# Side-chain changes in a minibinder against a CHAD domain-containing protein

The target is a CHAD domain-containing protein from Chloroflexota.

Target sequence: MEAHMAKRDRIDGLSGSTEYRFAIGRVIETRFDEMMLHRAGTLLGRDPEQLHDMRVGSRRLRAAMDVATDCFPRRRYGYYHQTIKRLTDVLGGVRDCDVLRETLVAYRRSRPTAEHPAINRMLRDLRVERDARRIDMIAFFETLDADRFDVRFRGFLAEYSRGEG

Starting binder sequence: MSKLEELKSLAKAAERVLSFLDERYRRKKKAGDEKSAKETKAEIKMLEELYGNVLDKIKEEEKKQ

Every structure and binding outcome here is computed, and none has been measured.

## Trial 1: M46K

The starting design is the first reference, the best design so far against which a trial is compared. M46, in the binder's second helix, packs against target D96, C97, L100 and L126. With M46K, predicted binding is greatly weakened, and the model finds no reliable bound arrangement. Burying a charge beside two leucines is probably costly, even with D96 nearby.

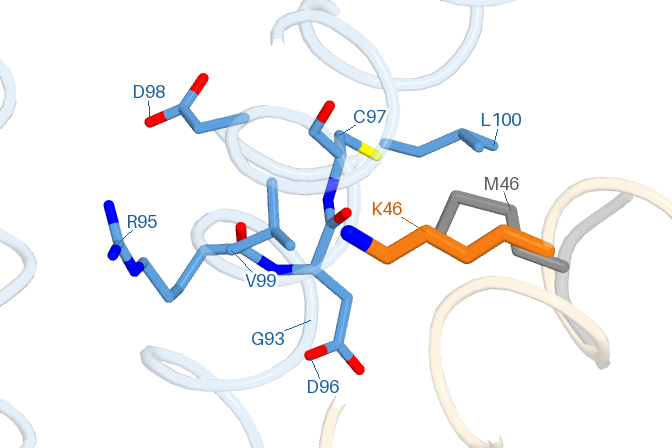
M46K laid onto the reference pose near target D96, C97 and L100, with the old side chain gray, the new one orange and target residues blue. Here and below, any dashes link polar atoms that lie close in one sampled model; some don't hold up in repeat predictions, and the text doesn't count them.

## Trial 2: R16M

R16, in the binder's first helix, sits near the like-charged target R111. When R16M is introduced, the predicted complex is much weaker, with no dependable pose. Removing a repulsion might be expected to help, so the contacts do not explain this result.

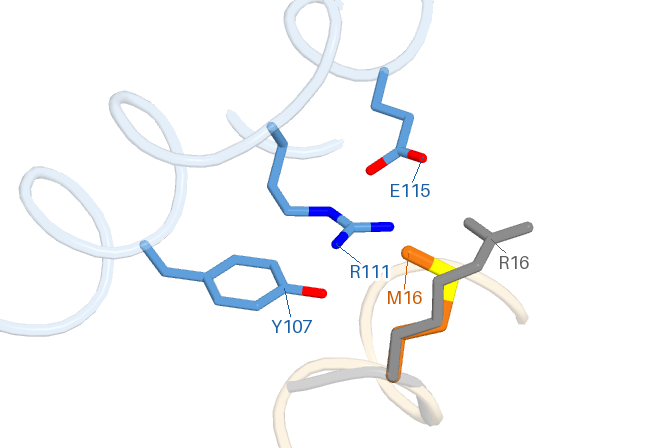
R16M with target Y107, R111 and E115.

## Trial 3: R16V/M46R

These changes replace the binder's arginine near target R111 and its methionine against L100 and L126. Together they give a predicted affinity that is severely compromised, and the binder's placement is uncertain. M46R may repeat the buried-charge problem, but either change could be responsible.

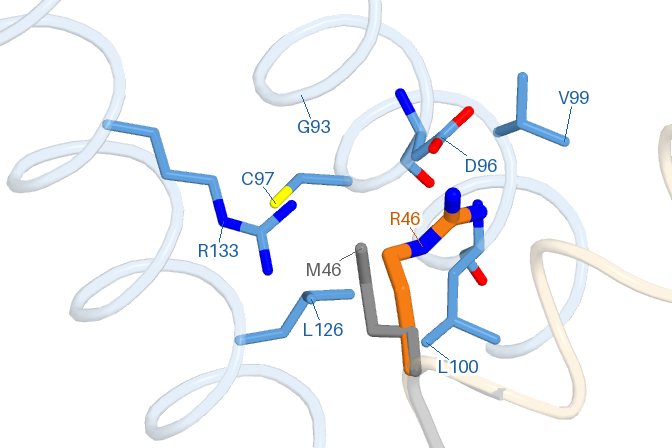
M46R laid onto the reference pose near target D96, L100, L126 and R133.

## Trial 4: S9K/F20M

In the binder's first helix, S9 grazes target A118 and F20 rests on Y107. Computed binding for S9K/F20M falls far below the reference, and no convincing complex emerges. Methionine lacks a flat ring to lay against tyrosine, which may matter, though the added lysine clouds the comparison.

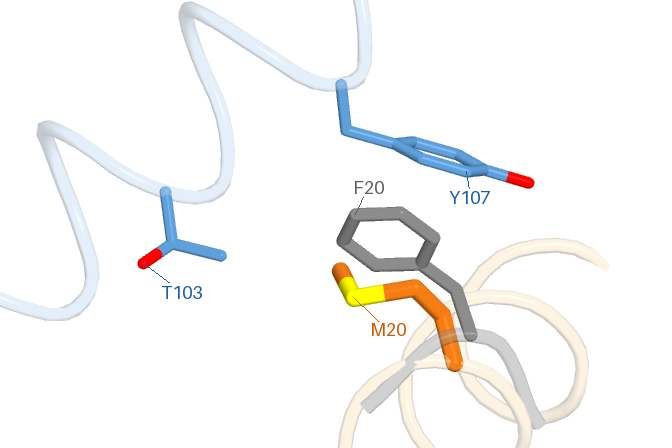
F20M with target T103 and Y107.

## Trial 5: E43D/L47F

Binder E43 packs on target V99 and L100 and hydrogen-bonds to T103, while L47, a turn later, meets M122. With E43D/L47F, the modelled complex is much weaker and has no trustworthy geometry. Aspartate may be too short to cover the same surface, or phenylalanine too bulky for the space.

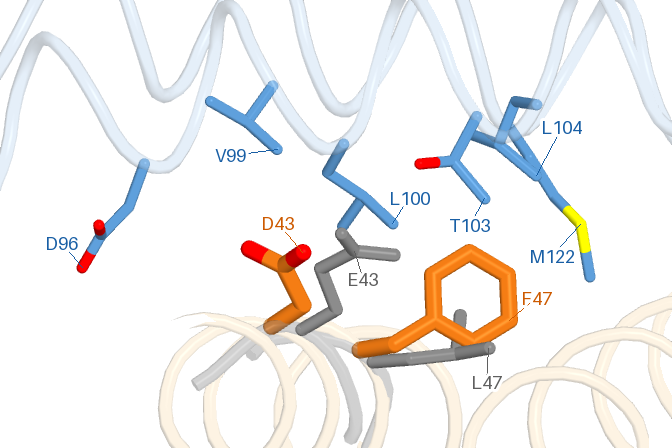
E43D/L47F with target V99, L100, T103 and M122.

## Trial 6: A42M/K57M

In the second helix, binder A42 only brushes target D96, and K57 lies near the like-charged R121. A42M/K57M lowers the predicted affinity, though less drastically than the preceding changes. The pose is again uncertain. A long nonpolar side chain may suit the edge of an aspartate poorly, but the two effects cannot be separated.

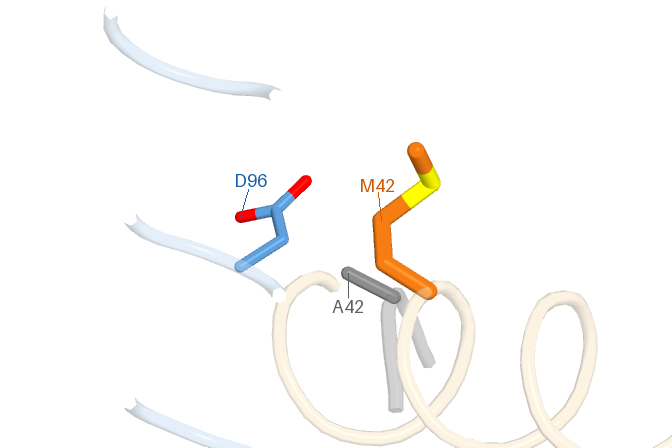
A42M with target D96.

## Trial 7: L21S/E43K

Binder L21 makes slight contact with target T103, the hydrogen-bond partner of E43. L21S/E43K weakens predicted binding sharply and leaves no reliable pose. Lysine cannot accept a hydrogen bond as glutamate does, and serine removes nonpolar bulk that may support the binder's own fold.

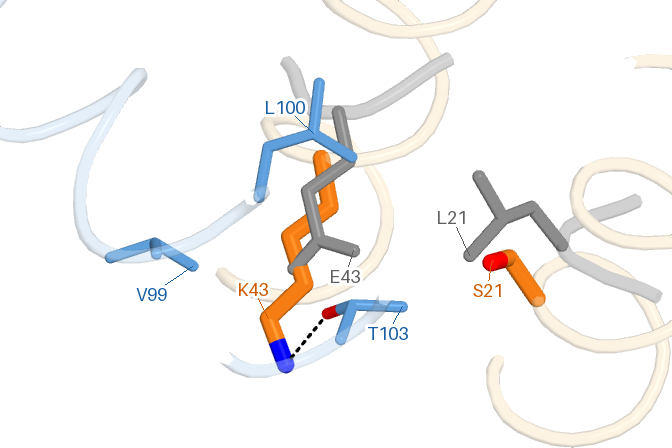
L21S/E43K with target V99, L100 and T103.

## Trial 8: R16I/L47K

Binder R16 neighbors target R111, and L47 lies against M122. When R16I/L47K is introduced, the complex is predicted to be far weaker, without a settled arrangement. A charge against methionine is a plausible penalty, although losing R16 was already damaging in trial 2.

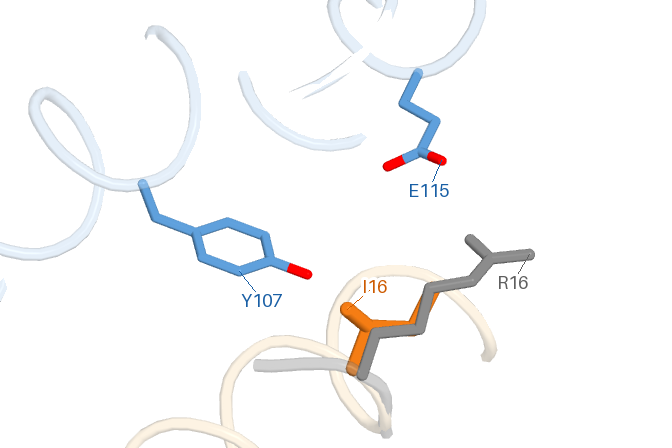
R16I laid onto the reference pose near target Y107 and E115.

## Trial 9: L47P/L50V

Binder L47 packs on target M122, and L50 lightly touches D125. L47P/L50V gives a much poorer computed affinity, and the model cannot place the binder with confidence. Proline lacks the backbone NH that a helix needs and valine also favors helices less than leucine, so the second helix may be distorted.

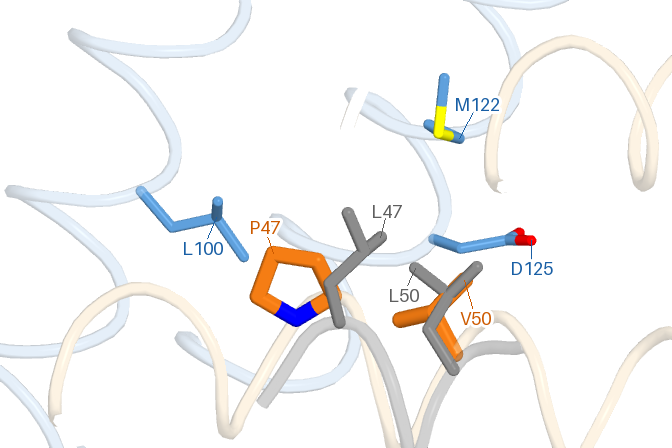
L47P/L50V laid onto the reference pose near target L100, M122 and D125.

## Trial 10: M46I/L50D

Binder M46 sits among target D96, C97, L100 and L126, with L50 at the fringe of D125. For M46I/L50D, predicted binding is greatly reduced, and no dependable pose remains. Isoleucine keeps position 46 nonpolar, whereas the new aspartate would face another aspartate. That repulsion is a reasonable suspect, but it is not tested alone.

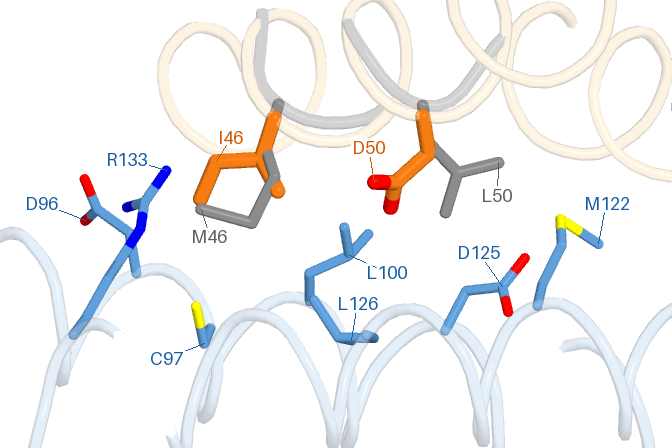
M46I/L50D laid onto the reference pose near target D96, L100, D125 and L126.

## Trial 11: F20L

Binder F20 packs against the ring of target Y107. With F20L alone, the modelled complex is much weaker and its geometry unreliable. Leucine is also hydrophobic, so the loss suggests that this position needs the size or flat aromatic face of phenylalanine.

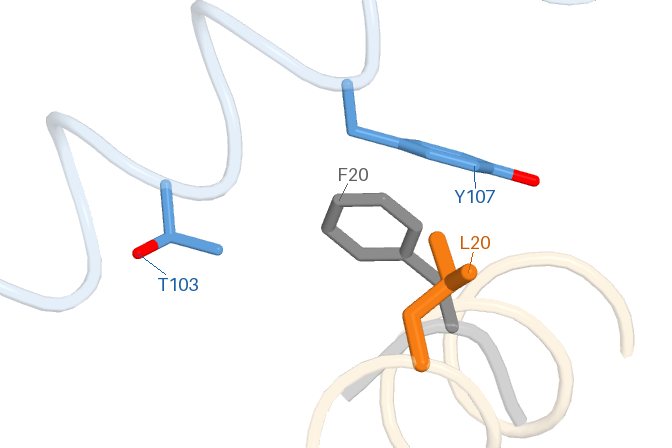
F20L with target T103 and Y107.

## Trial 12: M46Y

Binder M46 fills the space bordered by target D96, C97, L100 and L126. M46Y severely compromises the predicted affinity, yielding no convincing complex. A rigid ring with a hydroxyl tip probably cannot fit where flexible methionine does.

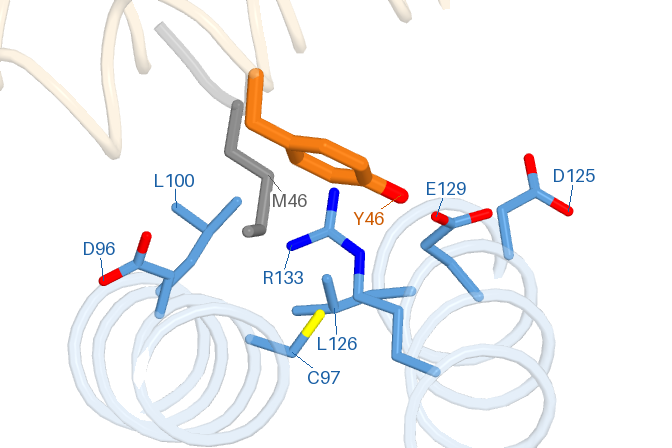
M46Y with target D96, C97, L100, L126 and R133.

## Trial 13: F20I/K57R

Binder F20 contacts target Y107, and K57 is close to R121. F20I/K57R leaves computed binding far below the reference, with the pose in doubt. Arginine preserves the charge conflict at 57, while isoleucine removes the ring at 20. Given F20L, the missing ring could be enough to explain the drop.

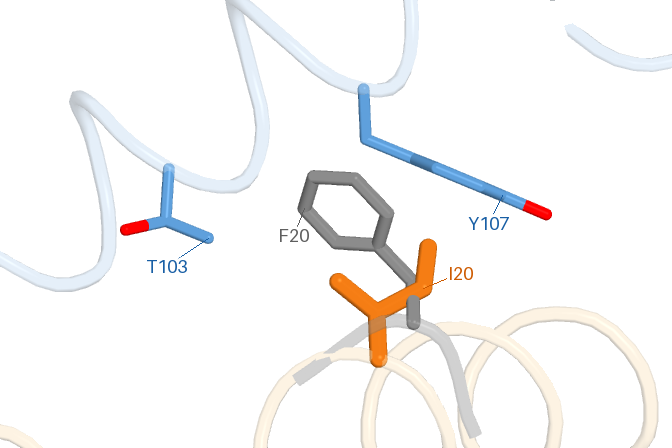
F20I with target T103 and Y107.

## Trial 14: A14M

A14, in the binder's first helix, scarcely reaches target M122. When A14M is introduced, the predicted complex is tighter, and this design becomes the reference.

M14 now packs on M122, probably filling space that alanine left open. Elsewhere, binder L50 gains contact with target E129, and R16 no longer sits close to R111, so a small shift in the pose may contribute.

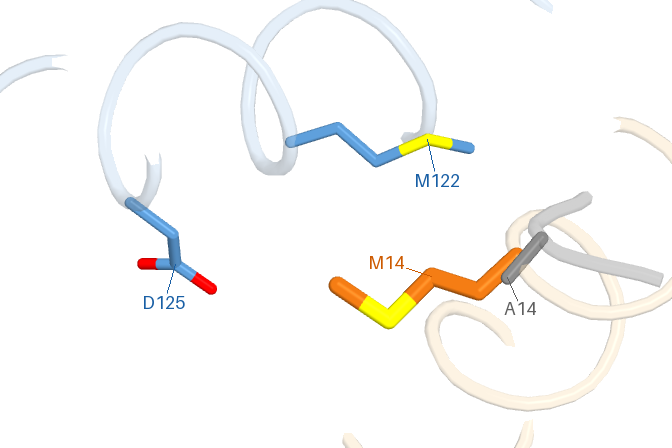
A14M with target M122 and D125.

## Trial 15: A42L

Binder A42 makes only glancing contact with target D96. A42L gives a lower predicted affinity than the reference and is not kept.

L42 finds no lasting partner on the target, and binder M46 loses its contact with L126. The extra bulk seems to disturb neighboring packing without adding any, which also fits the A42M-containing variant in trial 6.

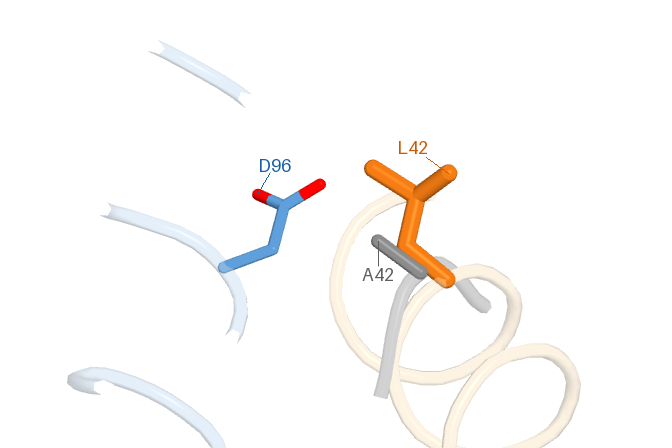
A42L with target D96.

## Trial 16: L10A/K57E

Binder L10, in the first helix, packs on target R121 and M122, while K57 has no persistent target contact in the current reference. With L10A/K57E, predicted binding is improved, and both changes join A14M in the new reference.

E57 forms a salt bridge with R121. A10 only skims A118 and R121, and binder L50 loses its contact with E129. The new charge pair is an appealing explanation, but the smaller alanine may also make room around R121, so neither change can take sole credit.

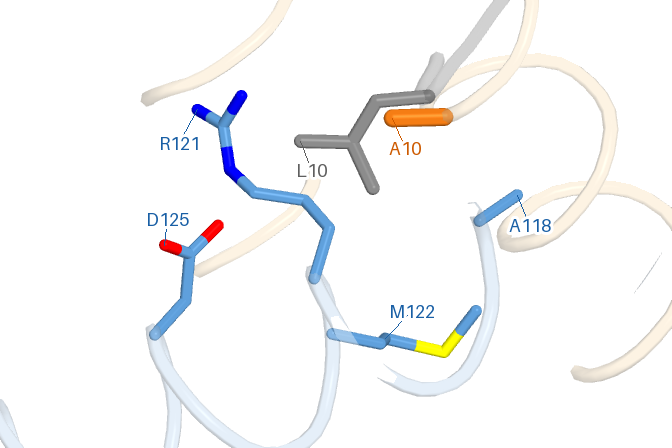
L10A with target A118, R121, M122 and D125.

## Trial 17: E43M/M46I

Binder E43 lies on target V99 and L100 and hydrogen-bonds to T103, while M46 contacts D96, C97, L100 and L126. When E43M/M46I is introduced, the modelled complex is tighter, and this becomes the reference.

M43 gives up the hydrogen bond but packs against V99, L100 and T103. I46 keeps D96, C97 and L100 and trades L126 for R133. Binder E39, A42 and L50 also pick up packing against target V99, D96 and D125, respectively.

Methionine probably suits this largely nonpolar patch better than a charged glutamate, although the pair is only tested together. Isoleucine is evidently acceptable at 46 here, which points toward L50D or the different surrounding sequence as the problem in trial 10.

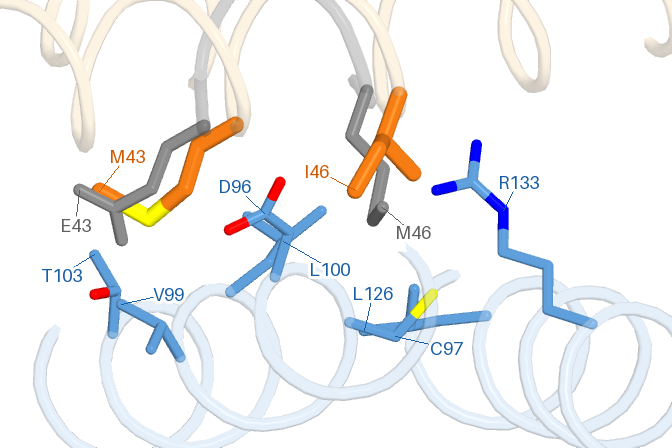
E43M/M46I with target D96, C97, V99, L100, T103 and R133.

## Trial 18: I46W

Binder I46 packs against target D96, C97, L100 and R133. I46W gives a predicted affinity that is greatly compromised, and the reference stays as it is.

W46 keeps L100 but otherwise touches D125, L126 and E129. Binder E39 and A42 lose their packing on V99 and D96. Binder R16 gains contact with E115 and E49 moves away from the like-charged E129, but these do not compensate. The large ring probably pushes this part of the helix out of place, consistent with M46Y.

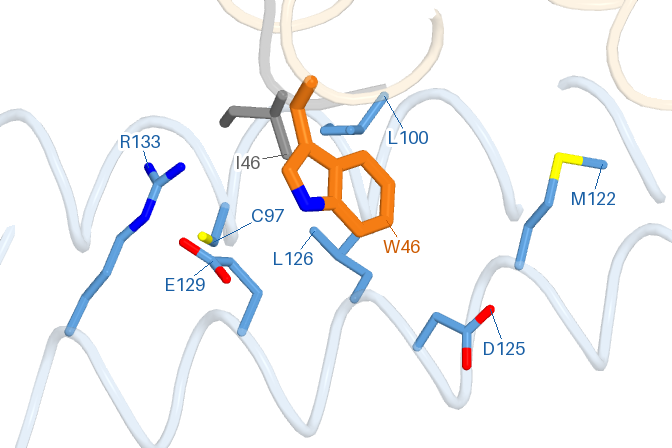
I46W with target L100, D125, L126 and E129.

## The final design

The best design comes from trial 17 and carries L10A/A14M/E43M/M46I/K57E. It is predicted to bind far better than the start, with a confidently modelled interface.

Final binder sequence: MSKLEELKSAAKAMERVLSFLDERYRRKKKAGDEKSAKETKAMIKILEELYGNVLDEIKEEEKKQ

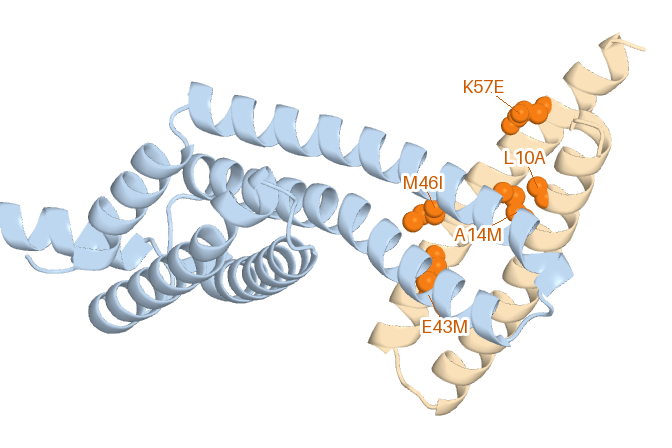
The final complex, with the target pale blue, the binder pale orange and the side chains that differ from the start as orange spheres.

## What this target wants from a binder

The predictions favor nonpolar coverage of a mostly helical site. On the binder's first helix, M14 packs on target M122, V17 spans L104, Y107 and M122, and A13 meets A118. F20 appears to need its ring against Y107, since every aliphatic replacement tried fares poorly.

On the second helix, the predictions favor methionine at 43, over target V99, L100 and T103, paired with isoleucine at 46. Position 46 accepts a medium-sized nonpolar side chain, while charges and large rings are disfavored. Leucines are best retained at 47, against M122, and at 50, against D125 and L126, although their replacements are only tested in pairs. Position 42, beside D96, seems best kept small.

Around this core, the final model pairs binder glutamates with target arginines: E57, introduced together with A10, meets R121, and E49 meets R133 despite lying near E129. Binder R16 is worth keeping even though it is again close to R111, because every variant without it is predicted to bind much worse. Overall, the predictions favor filling the gap at M122 and matching charges at the rim, while avoiding new charges in the core, oversized side chains at 42 and 46, and proline within the helix.